Designing a minibinder against a Marinomonas DUF6795 domain protein

The starting design is a 92-residue minibinder, built largely of strands, whose position on the target cannot be predicted reliably. The target is a DUF6795 domain-containing protein from Marinomonas, possibly just one domain of it. All structures and binding effects here are computed, not measured.

Target: MACFLKKETIYLCPEVNGTLTFEGKPLVNQPIRIALVYSGKIHFNDYIYTDEQGKFHFDGYQIKSREPNSMFGVPKVTQQILTEIDDKRYRLWEARLPSNGTKRLKMVEEQLKNIDASFTKEIKETQYEYHCPESPVQPLVVLSALKLKGLEQ

Starting design: MKIEIRAFKYEGLLVVQVNDGINRRFLFVSMEEIEKLKTSESEVGLDEIDSDNYKLTVKLIGDKVKVTLTVKTKDGIKKVSFTIPLKDIKEQ

In silico complex, binder last:
Amino acid sequence: MACFLKKETIYLCPEVNGTLTFEGKPLVNQPIRIALVYSGKIHFNDYIYTDEQGKFHFDGYQIKSREPNSMFGVPKVTQQILTEIDDKRYRLWEARLPSNGTKRLKMVEEQLKNIDASFTKEIKETQYEYHCPESPVQPLVVLSALKLKGLEQ
Amino acid sequence: MKIEIRAFKYEGLLVVQVNDGINRRFLFVSMEEIEKLKTSESEVGLDEIDSDNYKLTVKLIGDKVKVTLTVKTKDGIKKVSFTIPLKDIKEQ
């Protein structure tokens, strides 16, 4: 048939590098879950582990798929990079990429080249209260490149 | 703690980023798809990220983008919404 229906390379995740620390010290052998979904199907859902310096590495992941040439649906790539410390889940990275996934995104590649996270014990941690202004005078925390100057007004 | 939300255009994409110093969340939406959807009278959901601590929702309303952040706090659920015309969202 069309003899080999056209398949495209789908870039589910680029190379990932990062460093995890706890109380300023490397988190050694810390499980990190990587979950990669495309078109409603899980293609990767497994753990990698930090080394003796608290560093982790993932080679990236790609597949071949005919979904980009489907008449229906706009498939999306979902990326989750998670870790759990003291029964709390932390999202080192979570993204939904543009439809079909046939393009590499430089911004994603740049961001995933260096993920650093520093954790502290909850007893010493400030309880993070998520503070969103209910009535902001300006969007002090929200911006586009054009809106950055509006925050200052 | 401060939650930073950014919206900008990058290589044909609308990018919405939330950063709280520990968690990094990104939504990437094709501007080509947005242009196809602009004529609706109703809100059109573009994408969302949901998590244990907060939810980010991006919707299209005519020629404007509405970003909603819903945060779970000790005092209850708080919502912050911003509506930005597409033309005002700057290319990075």

Each trial mutates the current lead, initially the starting design. Residues belong to the binder unless marked as the target's.

1. Q: What does A7->V do in the first strand, where no contacts can yet be assigned? A: The score is essentially unchanged, and the mutation is not kept. The slightly larger side chain leaves the binder's placement just as uncertain.

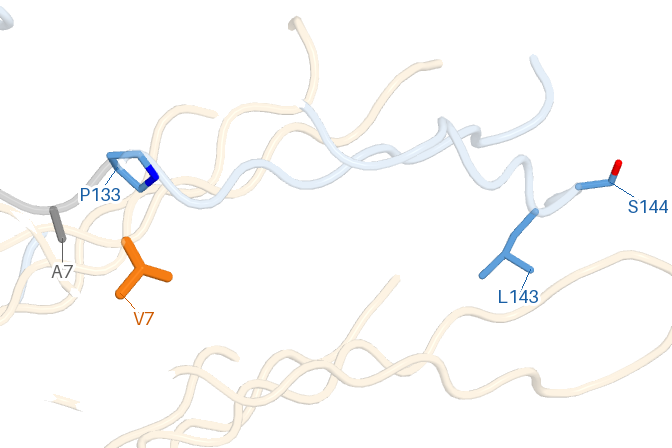
A7->V near target P133, L143 and S144, with the old side chain gray, the new one orange and target residues blue. The close-ups each come from a single predicted structure, whose polar contacts are dashed; a bond that most other predictions lack is treated as absent in the text.

2. Q: What about E4->L + F28->L, in the first and third strands, neither with known partners? A: The variant is inferior by the score and is dropped. It still has no dependable placement, so contacts cannot say whether the lost charge or the lost ring matters.

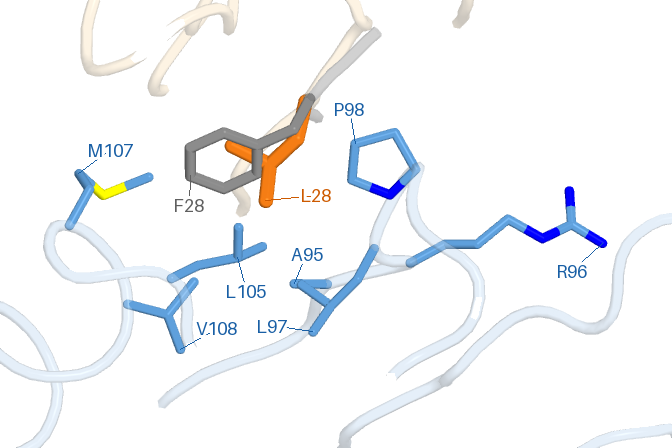
F28->L with target A95 to P98, L105, M107 and V108.

3. Q: How does R24->E fare, reversing a third-strand charge whose partners are also unknown? A: Predicted affinity is lower, so R24 stays. With neither version reliably docked, the cause is unclear.

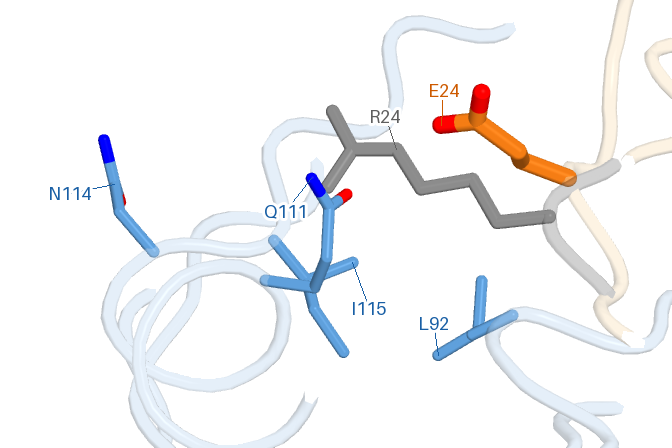
R24->E with target L92, Q111, N114 and I115.

4. Q: What happens with K78->E, a charge reversal in the seventh strand, again with no assignable contacts? A: This variant is superior by the score and becomes the current lead. The binder now has a credible position, with E78 resting against target L148. No salt bridge from E78 appears, so any benefit of its charge may be indirect.

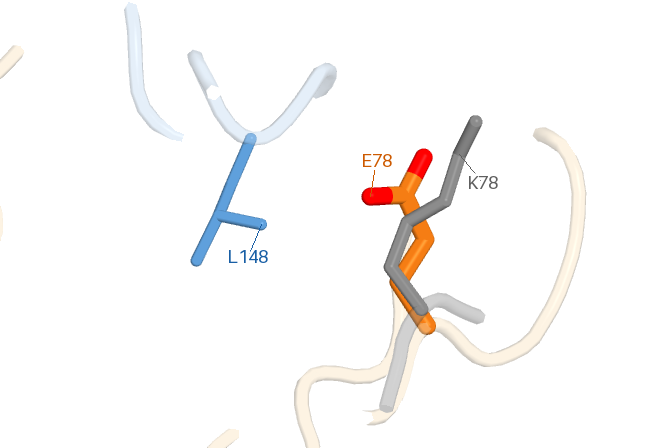
K78->E beside target L148, with the old binder laid onto the new pose.

5. Q: F28 hydrogen-bonds backbone to backbone with target R96 and nestles against target L97, P98, M107 and V108. What does F28->W do? A: It is predicted to destabilize the complex severely and is discarded. The binder no longer docks convincingly. This hydrophobic patch probably fits phenylalanine closely, leaving too little room for tryptophan's double ring.

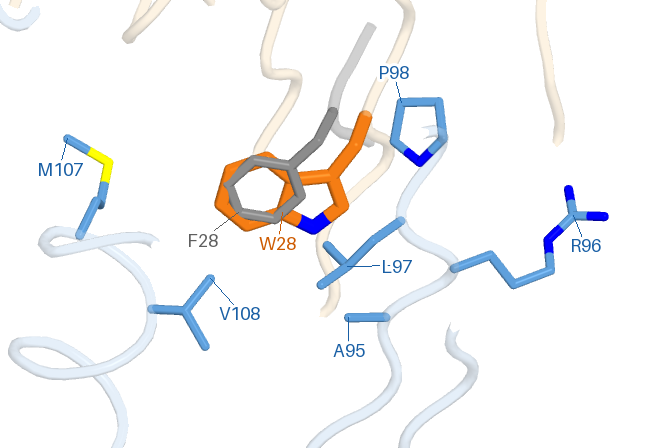
F28->W with target A95 to P98, M107 and V108.

6. Q: I3, near the N-terminus, only grazes target L143. What follows from I3->V? A: Predicted affinity is higher, and V3 joins the current lead. The binder repositions, with V3 brushing target Y128 and V142. S51 gains a hydrogen bond to target E94, while R25 stops leaning on that residue. The gain may come from this reseating more than from valine's own faint contacts.

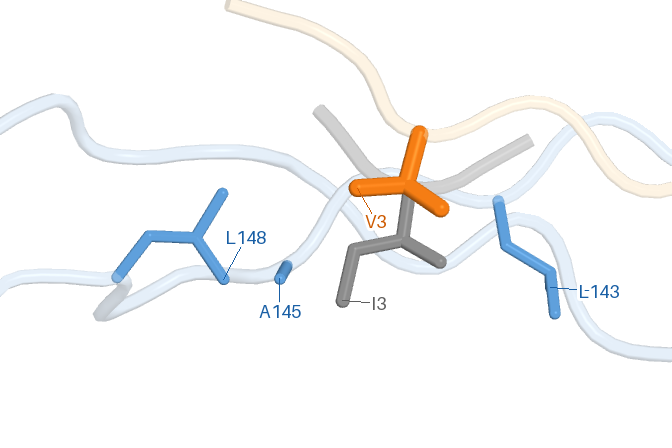
I3->V with target L143, A145 and L148.

7. Q: What is the effect of K74->E, on a loop residue with no consistent target partner? A: The score hardly moves, and K74 is retained. E74 lies against target K149 and, as the binder shifts, I5 gains a backbone hydrogen bond with target L140, but I22 leaves target F119. These changes may cancel out.

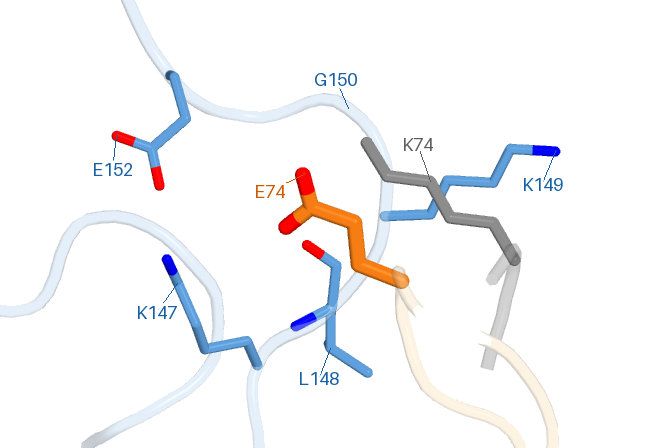
K74->E with target K147 to G150 and E152, the old binder laid onto the new pose.

8. Q: D47, in the fourth strand, forms salt bridges with target K76 and R96. What comes of D47->M? A: The variant is inferior by the score and is set aside. M47 finds no lasting partner. The binder slides, gaining hydrogen bonds to target R91 but losing contacts of I22 with target F119 and I49 with target E94. A neutral side chain presumably cannot replace an acid serving two positive neighbours.

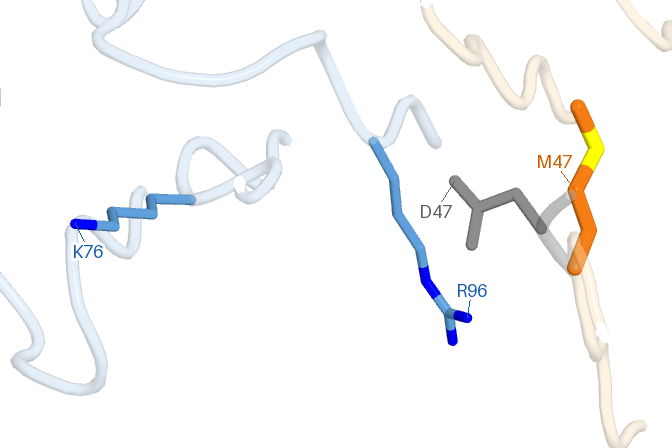
D47->M with target K76 and R96.

9. Q: Y10 lies against target M107 and hydrogen-bonds to its backbone, while F28 sits among target L97, P98, L105, M107 and V108. How does Y10->H + F28->K fare? A: Predicted affinity is far lower, and neither mutation is kept. The docking becomes unreliable. Lysine would put a charge into a greasy patch, and histidine may fall short of tyrosine's hydrogen bond, but the two effects cannot be separated.

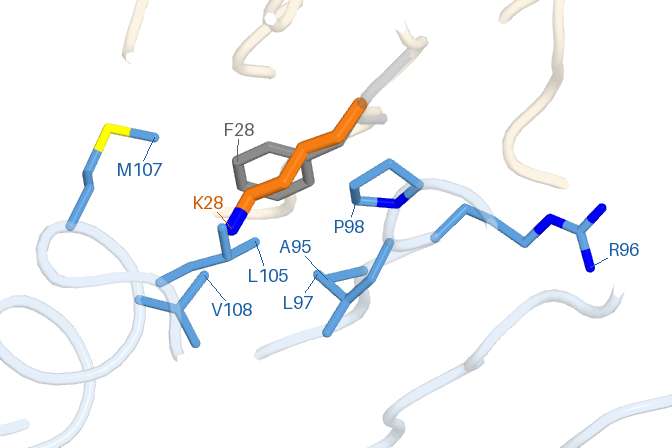
F28->K with target A95 to P98, L105, M107 and V108, the variant laid onto the earlier design's pose.

10. Q: K2 has no regular contact with the target. What does K2->E change? A: Predicted affinity stays about level, so the current lead stands. E2 just reaches target T126. A shift brings R25 against target E94 while parting I22 from target F119 and S51 from target R91. Charge at this tip seems to matter little.

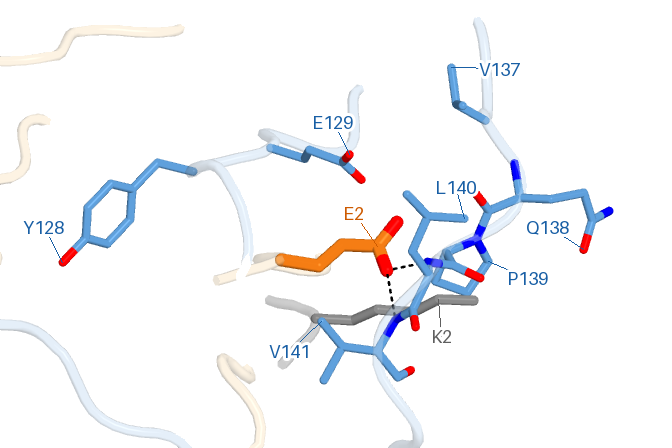
K2->E with target Y128, E129 and V137 to V141.

11. Q: Loop residue D20 has no persistent partner, whereas S51, in the fourth strand, hydrogen-bonds to target R91 and E94. What results from D20->N + S51->P? A: The pair is predicted to destabilize the complex and is not adopted. N20 remains unengaged, and P51 only skims target R89 and R91. The binder moves, making some new contacts but losing the D47 salt bridges. Proline lacks serine's hydroxyl and can distort a strand, making it the likelier cause, though it is not tested alone.

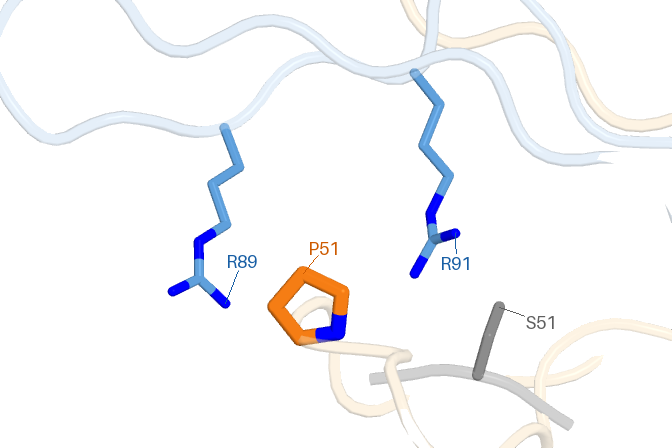
S51->P with target R89 and R91, the old binder laid onto the new pose.

12. Q: Loop residue D52 forms salt bridges with target R89 and R91. How does the longer acid of D52->E compare? A: It is inferior by the score, so D52 remains. E52 keeps only the bridge to target R89, and a shift loosens S51's contact with target R91. The shorter aspartate appears better placed to engage both arginines.

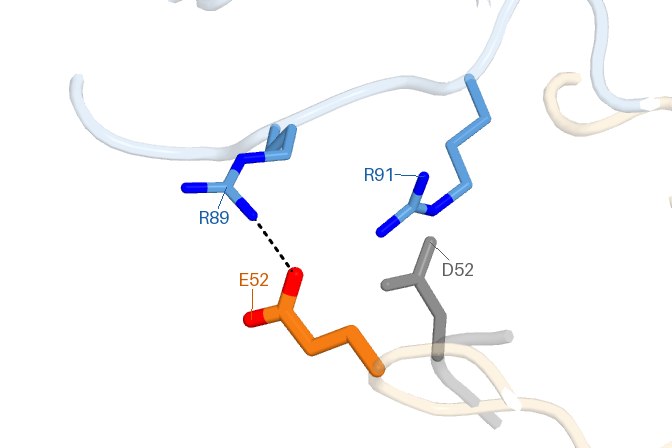
D52->E with target R89 and R91.

13. Q: I5, in the first strand, lightly touches target L140, V141 and V142. What does I5->M bring? A: There is no real change in predicted affinity, and it is not carried forward. M5 settles against target L143, while S51 eases away from target R91 as the binder adjusts. Either hydrophobic side chain seems acceptable here.

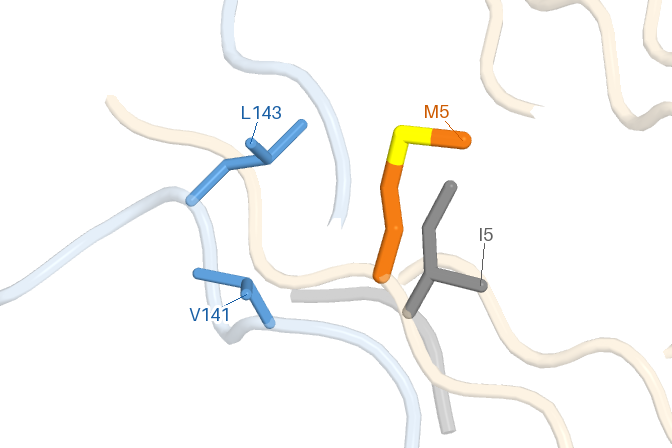
I5->M with target V141 and L143.

14. Q: Loop residue E11 grazes target K103, and F82, in the seventh strand, rests on target V141. What happens with E11->T + F82->M? A: The variant is far inferior by the score and is rejected. Its position on the target becomes uncertain. Losing an acid near a lysine could contribute, as could losing a ring that may also brace the binder's fold, but neither mutation is isolated.

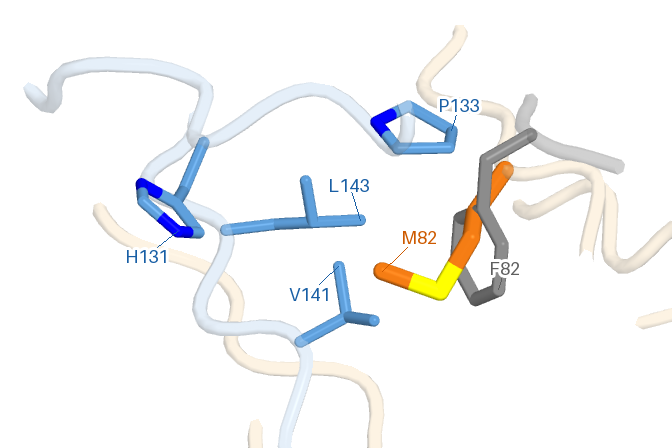
F82->M with target H131, P133, V141 and L143, the variant laid onto the earlier design's pose.

15. Q: N23, in the loop before the third strand, hydrogen-bonds to the backbone of target R91. What does N23->V do? A: Predicted affinity is lower, and N23 is kept. V23 merely lies against target R91. In the altered pose, F26 gains contact with target M107 and V71 with target L151, but R24 loses its backbone bond to target R91 and I22 leaves target Y90. Asparagine's amide probably helps pin this end of the paired strands.

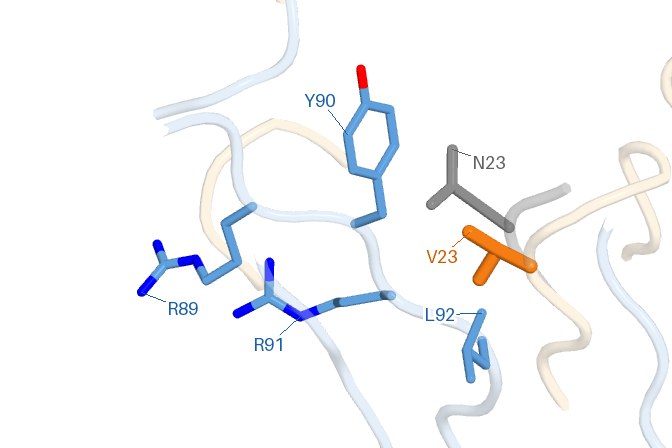
N23->V with target R89 to L92.

16. Q: Neither G21, in a loop, nor Y54, in the fifth strand, consistently touches the target. What follows from G21->K + Y54->V? A: The pair is predicted to stabilize the complex greatly and enters the current lead. K21 only brushes target S118, and V54 stays out of contact. The binder resettles, pressing D52 against target R89 and moving F28 off target P98. These contacts do not explain so large a gain. A change in the binder's own shape is possible, and neither mutation can be credited alone.

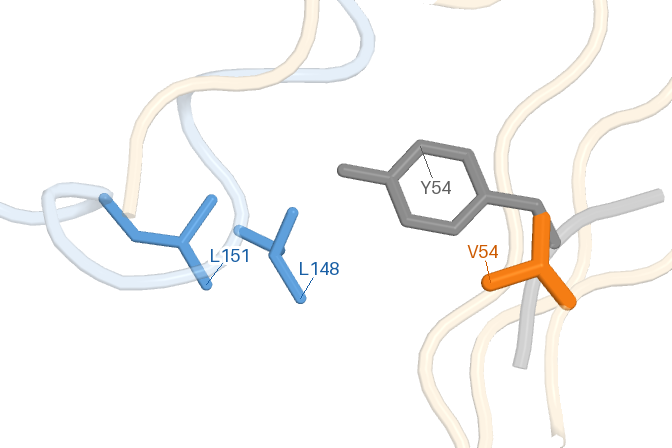
Y54->V with target L148 and L151.

The best design overall carries I3->V + G21->K + Y54->V + K78->E. It is far superior to the start by the score, and its interface is predicted with confidence.

Final design: MKVEIRAFKYEGLLVVQVNDKINRRFLFVSMEEIEKLKTSESEVGLDEIDSDNVKLTVKLIGDKVKVTLTVKTKDGIEKVSFTIPLKDIKEQ

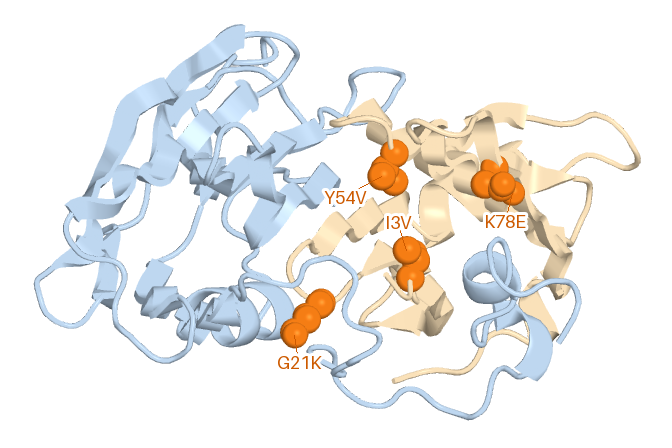
The final complex, with the target pale blue, the binder pale orange and side chains that differ from the start shown as orange spheres.

What, then, does this target want? The predictions favor a binder strand paired with the target's own, here through backbone hydrogen bonds from R24, F26 and F28 to target R91, E94 and R96. At one end, they favor phenylalanine at 28 against target L97, L105, M107 and V108, with F8, Y10, L13 and V15 covering more of that hydrophobic patch. At the other, they favor asparagine at 23 bonding to the backbone of target R91, while I22 lies against target Y90, A117 and F119.

Alongside the strand, the predictions favor well-placed polar groups: aspartate at 47 for target K76 and R96, aspartate at 52 for target R89 and R91, and probably serine at 51 for target R91 and E94. R25 also forms a salt bridge with target E94, though it sits near the like charge of target R91.

They disfavor tryptophan at 28, glutamate at 24 or 52, methionine at 47 and valine at 23. Leucine or lysine at 28, proline at 51 and changes at 10, 11 and 82 are suspect, but appear only in paired mutations. The retained mutations lie outside the main contacts, so once those contacts are in place, peripheral positions that may alter how the binder sits are worth exploring.